The target was a stress-response A/B barrel domain-containing protein from Rubrobacteraceae: MKVGFQRREIHMVDHLVFFAVREDASPEEVRDLLDSIRNLKDEVPGTVDLSVGEDFSGRSGDYTHALFARFEDAAGLQTYMEHPAHLTVVGKLEATTSGRIVADYEF

The starting binder was a nanobody (VHH): QLQLVESGGGLVQAGGSMRLSCAASGSILGKIFGWHRQAPGKQRELVAAIAGEDTNYDDSVKGRFTISRDNTKNTVYLQMNSLKVEDTAVYYCARYEVVNFRLYTYWGQGTQVTVSS

In silico complex, binder last:
Amino acid sequence: MKVGFQRREIHMVDHLVFFAVREDASPEEVRDLLDSIRNLKDEVPGTVDLSVGEDFSGRSGDYTHALFARFEDAAGLQTYMEHPAHLTVVGKLEATTSGRIVADYEF
Amino acid sequence: QLQLVESGGGLVQAGGSMRLSCAASGSILGKIFGWHRQAPGKQRELVAAIAGEDTNYDDSVKGRFTISRDNTKNTVYLQMNSLKVEDTAVYYCARYEVVNFRLYTYWGQGTQVTVSS
Repeated sequence: MKVGFQRREIHMVDHLVFFAVREDASPEEVRDLLDSIRNLKDEVPGTVDLSVGEDFSGRSGDYTHALFARFEDAAGLQTYMEHPAHLTVVGKLEATTSGRIVADYEF
Repeated sequence: QLQLVESGGGLVQAGGSMRLSCAASGSILGKIFGWHRQAPGKQRELVAAIAGEDTNYDDSVKGRFTISRDNTKNTVYLQMNSLKVEDTAVYYCARYEVVNFRLYTYWGQGTQVTVSS
């Protein structure tokens, strides 16, 4: 006889981005980018946690910064990707960075 | 094939207003749009985005620019008020599509906006 609860079929999702700020990006542009990224936590429904910072390890190759975001499920990541606030951040990333690498995983 | 055609650009005095239009070849209902601009010698930058009823703006245009849409005309607009010489650029309409968690961008050909002092 099975116990009377269902196994959870929804996994949380983490979204990781490493990005390389260009040498010719101004300090003001970079500050604005980072502030805009941090604001996404409050602007996008379903964002569980979000942080961004400059690498201090010396082990990130050409990438200078990393972003972490956590969502309740894959639908949360989809909502984030489609949100106007995130699209604005993408535009700022295009203006200030020379490259990005992304990993998304469930847990 | 999706086509995006911008119109409404031209010459305007500083402090003036202008409305840009982006006519899409198909339905815009449920689709994500933005306006980008590129000034001479500069990188293209997103200035406004719309998804559903949600909008967002770059700080440089907040309070002066408004993105909107008319689903019955399949048209996206950018109302630009209190224009500055620094707003001089080619303005591009963009549609975004997320497929398998990747963002794809489809561009119009652009319309020139020139703000004279």

The site was mostly helical, centred on the target's Pro84 and Leu87. The binder's CDR2 gathered around Pro84, while CDR3 lay along the target from Leu77 to Val90. Numbering is sequential along each chain rather than by an antibody scheme, and all mutations were in the binder. Every structure and outcome here was computed, with nothing measured at the bench. Each candidate was built from, and compared with, the best design so far, called the incumbent.

## Candidate 1

Ala51Trp/Asp58Tyr enlarged two CDR2 residues: Ala51 rested on the target's Pro84, and Asp58 grazed its Lys92. Predicted affinity fell sharply, and no reliable pose emerged. Tryptophan may have been too bulky beside the proline, though either mutation could have been responsible.

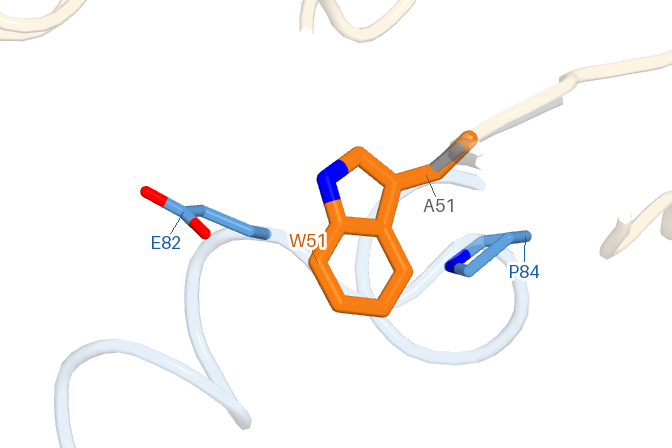
Ala51Trp overlaid on the earlier pose, with the old side chain gray, the new one orange, and target Glu82 and Pro84 blue. Here and below, any dashes link polar atoms that lie close in one sampled model; the text counts only contacts that most of the models share.

## Candidate 2

In Ala49Trp/Val98Leu, the CDR2 alanine had touched target Pro84 and Leu87, and the CDR3 valine target Met81 and Glu82. The modelled interface deteriorated badly, leaving the binder's placement uncertain. An indole ring probably needed more room than position 49 offered, but leucine was not tested separately.

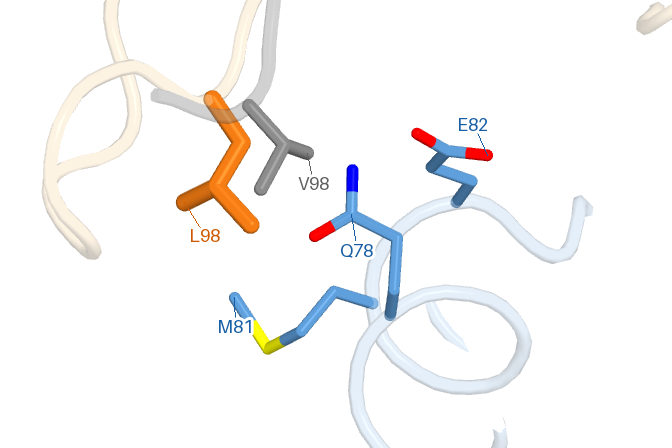
Val98Leu overlaid on the earlier pose, near target Gln78, Met81 and Glu82.

## Candidate 3

Asp54Glu/Asn56Gly/Phe101Gly lengthened one side chain and removed two. In CDR2, Asp54 had met target Pro84, while Asn56 touched target Pro84 and Ala85 and hydrogen-bonded to Thr88. Phe101 in CDR3 had covered target Leu77 and Gln78. Predicted affinity decreased. There was no dependable pose, but the glycines plausibly sacrificed packing and a hydrogen bond while loosening the backbone.

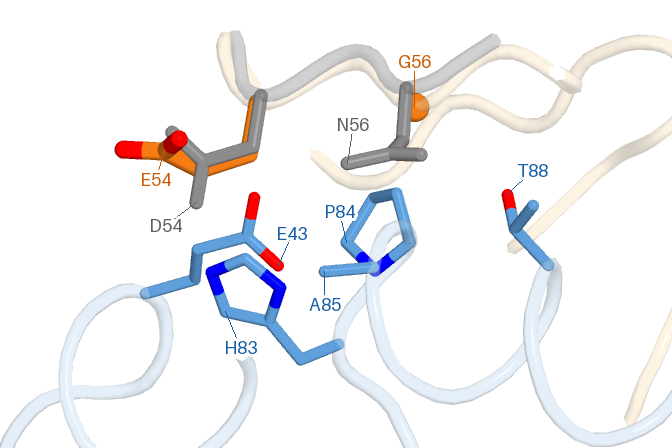
Asn56Gly and Asp54Glu beside target Pro84, Ala85 and Thr88.

## Candidate 4

Ile50Pro/Asp58Gly replaced CDR2 residues that only brushed the target, at Pro84 and Lys92 respectively. The result was a steep decrease in predicted affinity, without a credible pose. With so little direct contact to lose, the likelier cause was a change in CDR2's shape, since proline restricts the backbone and glycine frees it.

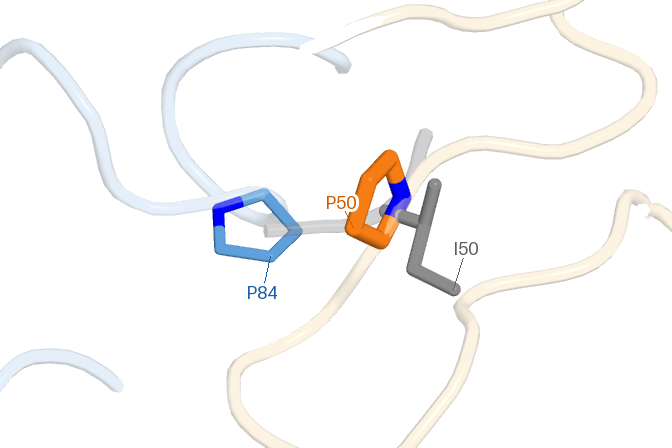
Ile50Pro next to target Pro84.

## Candidate 5

Asp58Trp/Phe101Leu changed the aspartate near target Lys92 and the ring lying on target Leu77 and Gln78. The modelled interface became much worse, and the binder could not be placed reliably. Losing a negative charge near lysine, or a broad aromatic face against the helix, could each have contributed.

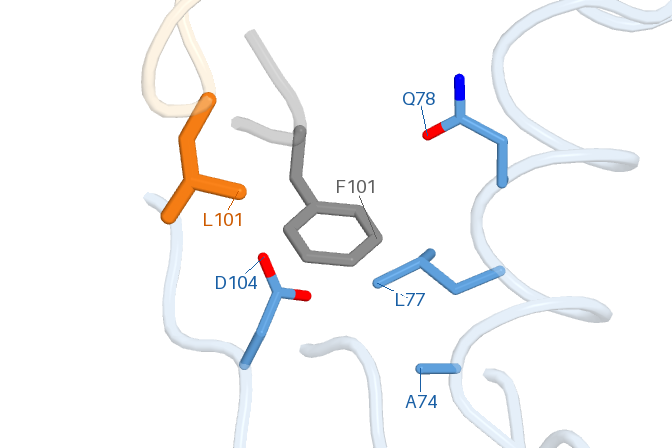
Phe101Leu overlaid on the earlier pose, near target Ala74, Leu77 and Gln78.

## Candidate 6

Ala49His/Ala51Phe put rings on both alanines contacting target Pro84, the first of which also reached Leu87. Predicted affinity dropped heavily. No trustworthy pose remained, but as with the tryptophans at these positions, crowding around the proline seemed likely.

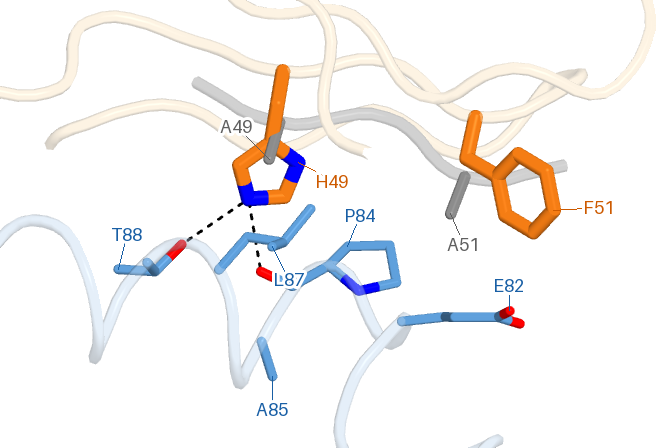
Ala49His and Ala51Phe around target Glu82, Pro84 and Leu87.

## Candidate 7

Ala49Ile/Tyr57His altered the alanine on target Pro84 and Leu87, along with a CDR2 tyrosine that had no lasting target contact. The modelled interface improved, making this the incumbent.

Ile49 kept both of alanine's partners, and His57 made no steady contact either. Elsewhere, binder Phe101 gained target Met81, while framework Leu46 lost target Leu87. Position 49 apparently had room for a branched aliphatic group on this nonpolar patch, but the contacts did not reveal which mutation helped.

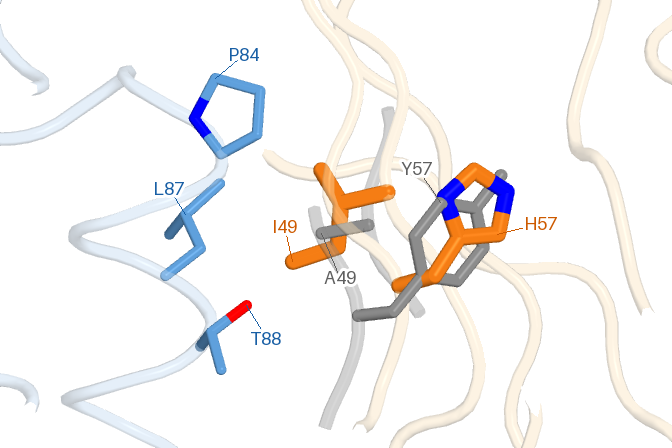
Ala49Ile and Tyr57His with target Pro84, Leu87 and Thr88.

## Candidate 8

Ile49Ala/Asp54Leu/Val98Trp reverted the residue on target Pro84 and Leu87 and replaced the aspartate on Pro84. The third residue, Val98, now lay against target Gln78, Met81 and Glu82, with a backbone hydrogen bond to Gln78. Predicted affinity increased, and all three mutations were carried forward alongside His57.

Ala49 and Leu54 both touched target Pro84. Trp98 lay against target Met81, Glu82 and His86 and hydrogen-bonded to the Met81 backbone. Binder Asp58 formed a salt bridge with target Lys92 and Leu46 recovered target Leu87, although Phe101 lost target Leu77. Leucine may have suited the nonpolar proline ring better than a carboxylate did, but its share could not be separated.

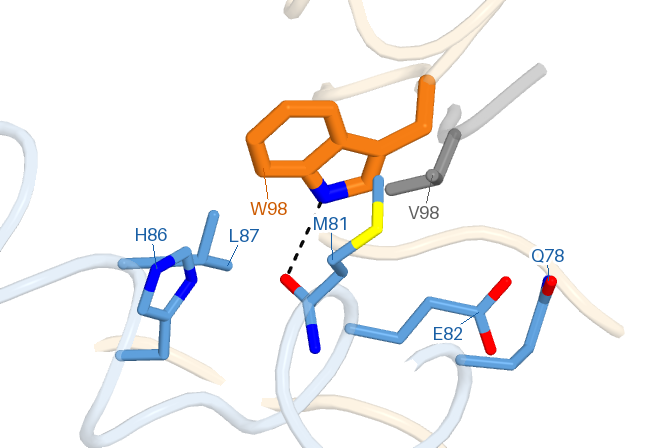
Val98Trp among target Gln78, Met81, Glu82 and His86.

## Candidate 9

Leu54Phe/Tyr96Phe/Leu103Phe placed phenylalanine at one contact with target Pro84 and two CDR3 contacts with target Leu87. The modelled interface deteriorated severely, with no settled pose. Rigid rings may have fitted poorly where the leucines had been, whereas position 96 lost only a hydroxyl.

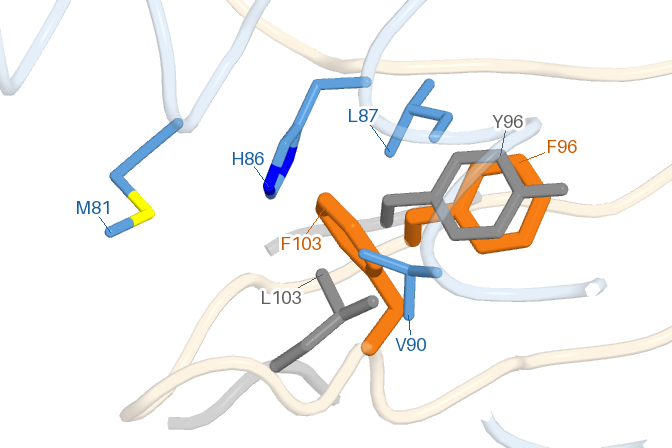
Leu103Phe and Tyr96Phe near target Met81, Leu87 and Val90.

## Candidate 10

Asn56Arg/Asp58Gly/Tyr96Phe involved, in order, the hydrogen bond to target Thr88, the salt bridge to its Lys92 and a contact with its Leu87. A large decrease in predicted affinity followed.

Arg56 stayed on target Pro84 and Ala85 and formed a salt bridge with Glu43, and Phe96 still touched target Leu87. However, the links to Thr88 and Lys92 were gone, and the new charge pair apparently could not make up for them.

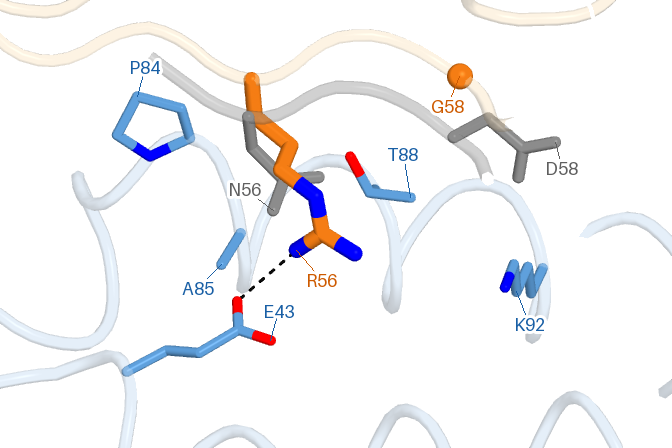
Asn56Arg and Asp58Gly with target Glu43, Thr88 and Lys92.

## Candidate 11

Leu54Glu/Asn56Gly changed two neighbours of target Pro84, including the asparagine bonded to Thr88. Predicted affinity ended far below the incumbent's, and the pose was unresolved. Both new residues had also appeared in candidate 3. Here the pair probably cost nonpolar packing as well as the hydrogen bond.

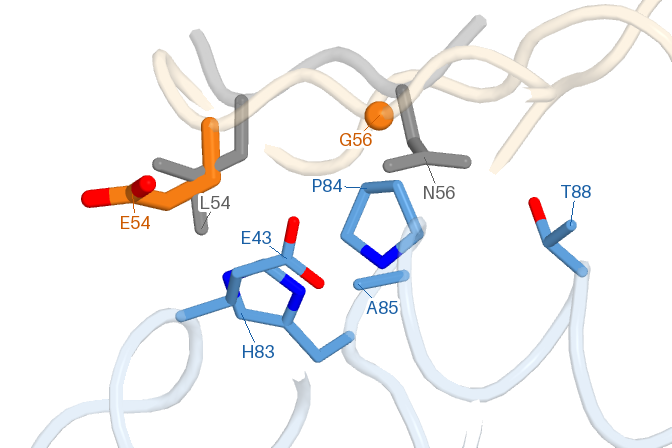
Asn56Gly and Leu54Glu beside target Pro84, Ala85 and Thr88.

## Candidate 12

Trp98Val/Phe101Pro exchanged two CDR3 aromatics on target Met81, of which the tryptophan also reached Glu82 and His86. The modelled interface deteriorated greatly.

Val98 kept target Met81 and Glu82 but lacked the His86 contact and the hydrogen bond. Pro101 only skimmed target Met81 and Asp104, while Ala49 regained target Leu87. Removing both aromatics may have left too little against the helix, or proline may have distorted the loop.

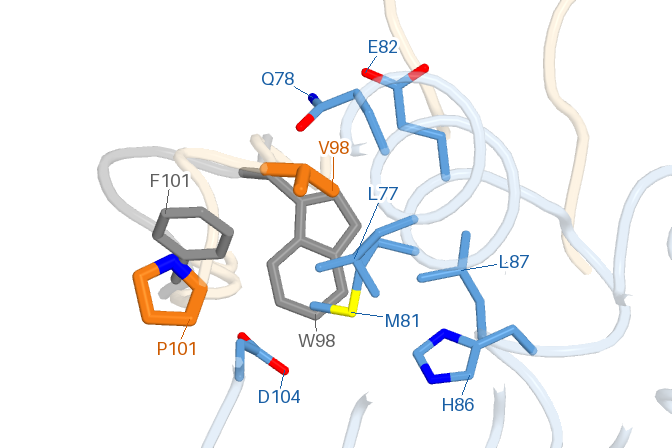
Trp98Val and Phe101Pro near target Met81, Glu82, His86 and Asp104.

## Candidate 13

Leu54Tyr/Asn56Val/Asp58Leu replaced the CDR2 partners of target Pro84, Thr88 and Lys92. Predicted affinity decreased steeply.

Tyr54 touched target Pro45, His83 and Pro84, Trp98 gained target Val90, and framework Asp59 was no longer near the like-charged target Asp32. Yet Val56, though still on target Pro84 and Ala85, lost the hydrogen bond, and Leu58 made no steady contact. As in candidate 10, the two polar links seemed to matter more than what replaced them.

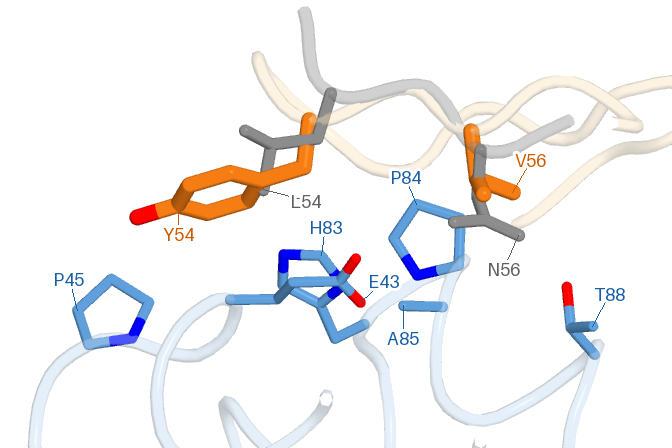
Asn56Val and Leu54Tyr with target Pro45, His83, Pro84 and Thr88.

## Candidate 14

In Ile50Leu/Leu103Thr, the isoleucine had lightly touched target Pro84 and the leucine had rested on target Leu87. The modelled interface worsened drastically, yielding no convincing pose. A shorter, polar threonine was plausibly a poor partner for Leu87, though position 50 might also have supported CDR2.

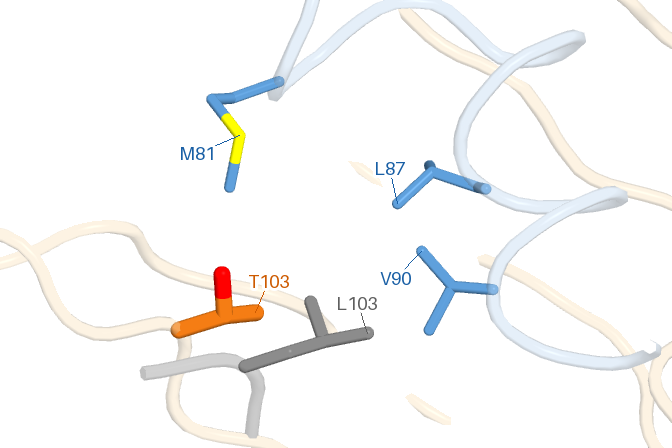
Leu103Thr facing target Met81, Leu87 and Val90.

## Candidate 15

Tyr96Phe/Trp98Val took the hydroxyl off the ring on target Leu87 and shrank the residue on target Met81, Glu82 and His86. Predicted affinity rose, and this candidate became the incumbent.

Phe96 held on to target Leu87. Val98 sat against target Gln78, Met81 and Glu82, restoring its backbone hydrogen bond to Gln78. Phe101 recovered target Leu77 and Gln78, and Ala49 regained target Leu87. Valine may have let CDR3 settle along the helix, provided Phe101 was present. Both mutations had appeared in losing candidates, so their context evidently mattered.

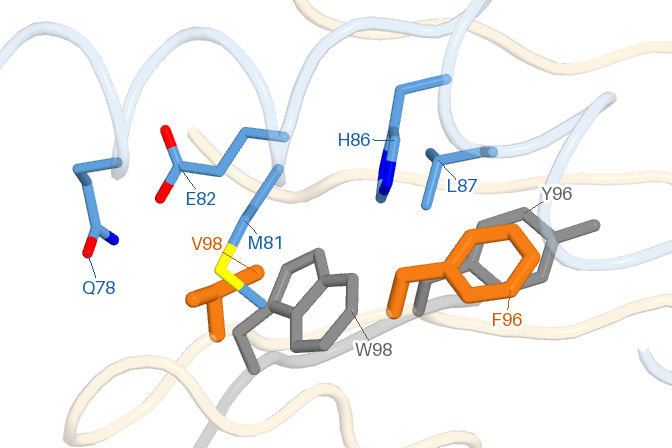
Trp98Val and Tyr96Phe along target Gln78, Met81, Glu82 and Leu87.

## Candidate 16

Lys31Glu/Leu54Thr/Phe101Pro changed a CDR1 lysine without a stable contact, the leucine on target Pro84, and the ring spanning target Leu77, Gln78 and Met81. Predicted affinity plunged, and no reliable pose was found. Losing Phe101 was a reasonable suspect, since every candidate that replaced it fared worse, although it never changed alone.

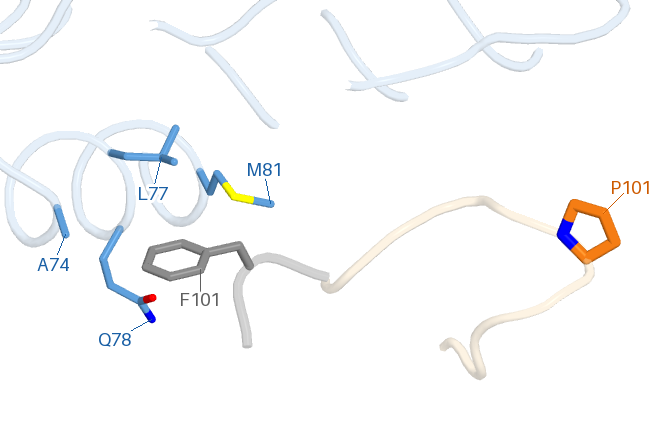
Phe101Pro overlaid on the earlier pose, near target Leu77, Gln78 and Met81.

## The best design

Candidate 15 ranked highest overall: QLQLVESGGGLVQAGGSMRLSCAASGSILGKIFGWHRQAPGKQRELVAAIAGELTNHDDSVKGRFTISRDNTKNTVYLQMNSLKVEDTAVYYCARFEVVNFRLYTYWGQGTQVTVSS

It differed from the start by Asp54Leu/Tyr57His/Tyr96Phe, with much higher predicted affinity and a confidently modelled interface.

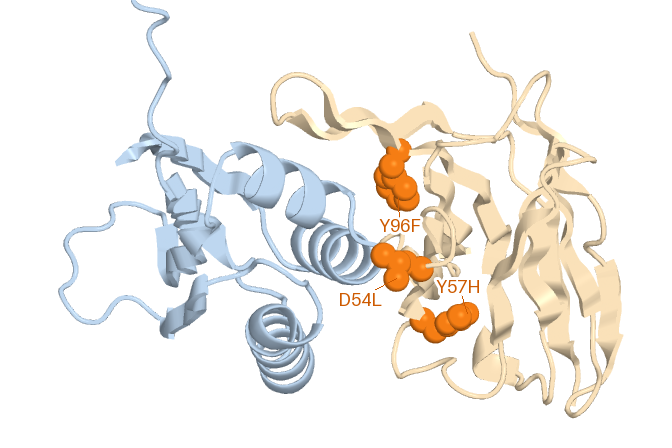
The final complex, with the target pale blue, the binder pale orange, and binder Leu54, His57 and Phe96 as orange spheres.

The predictions favored compact nonpolar side chains around the target's Pro84: alanine or isoleucine at binder position 49, alanine at 51 and leucine at 54. They favored hydrophobic cover for target Leu87 from binder Leu46, Phe96 and Leu103, with Val98 and an aromatic Phe101 along the target stretch from Leu77 to Glu82. The best models also kept two polar links, from binder Asn56 to target Thr88 and from binder Asp58 to target Lys92.

The predictions disfavored candidates with aromatic rings at binder positions 49, 51 or 54, new glycines or prolines in the binding loops, or replacements for Ile50, Asn56, Asp58, Phe101 or Leu103. Because mutations always came in groups, each single-position preference remained an inference.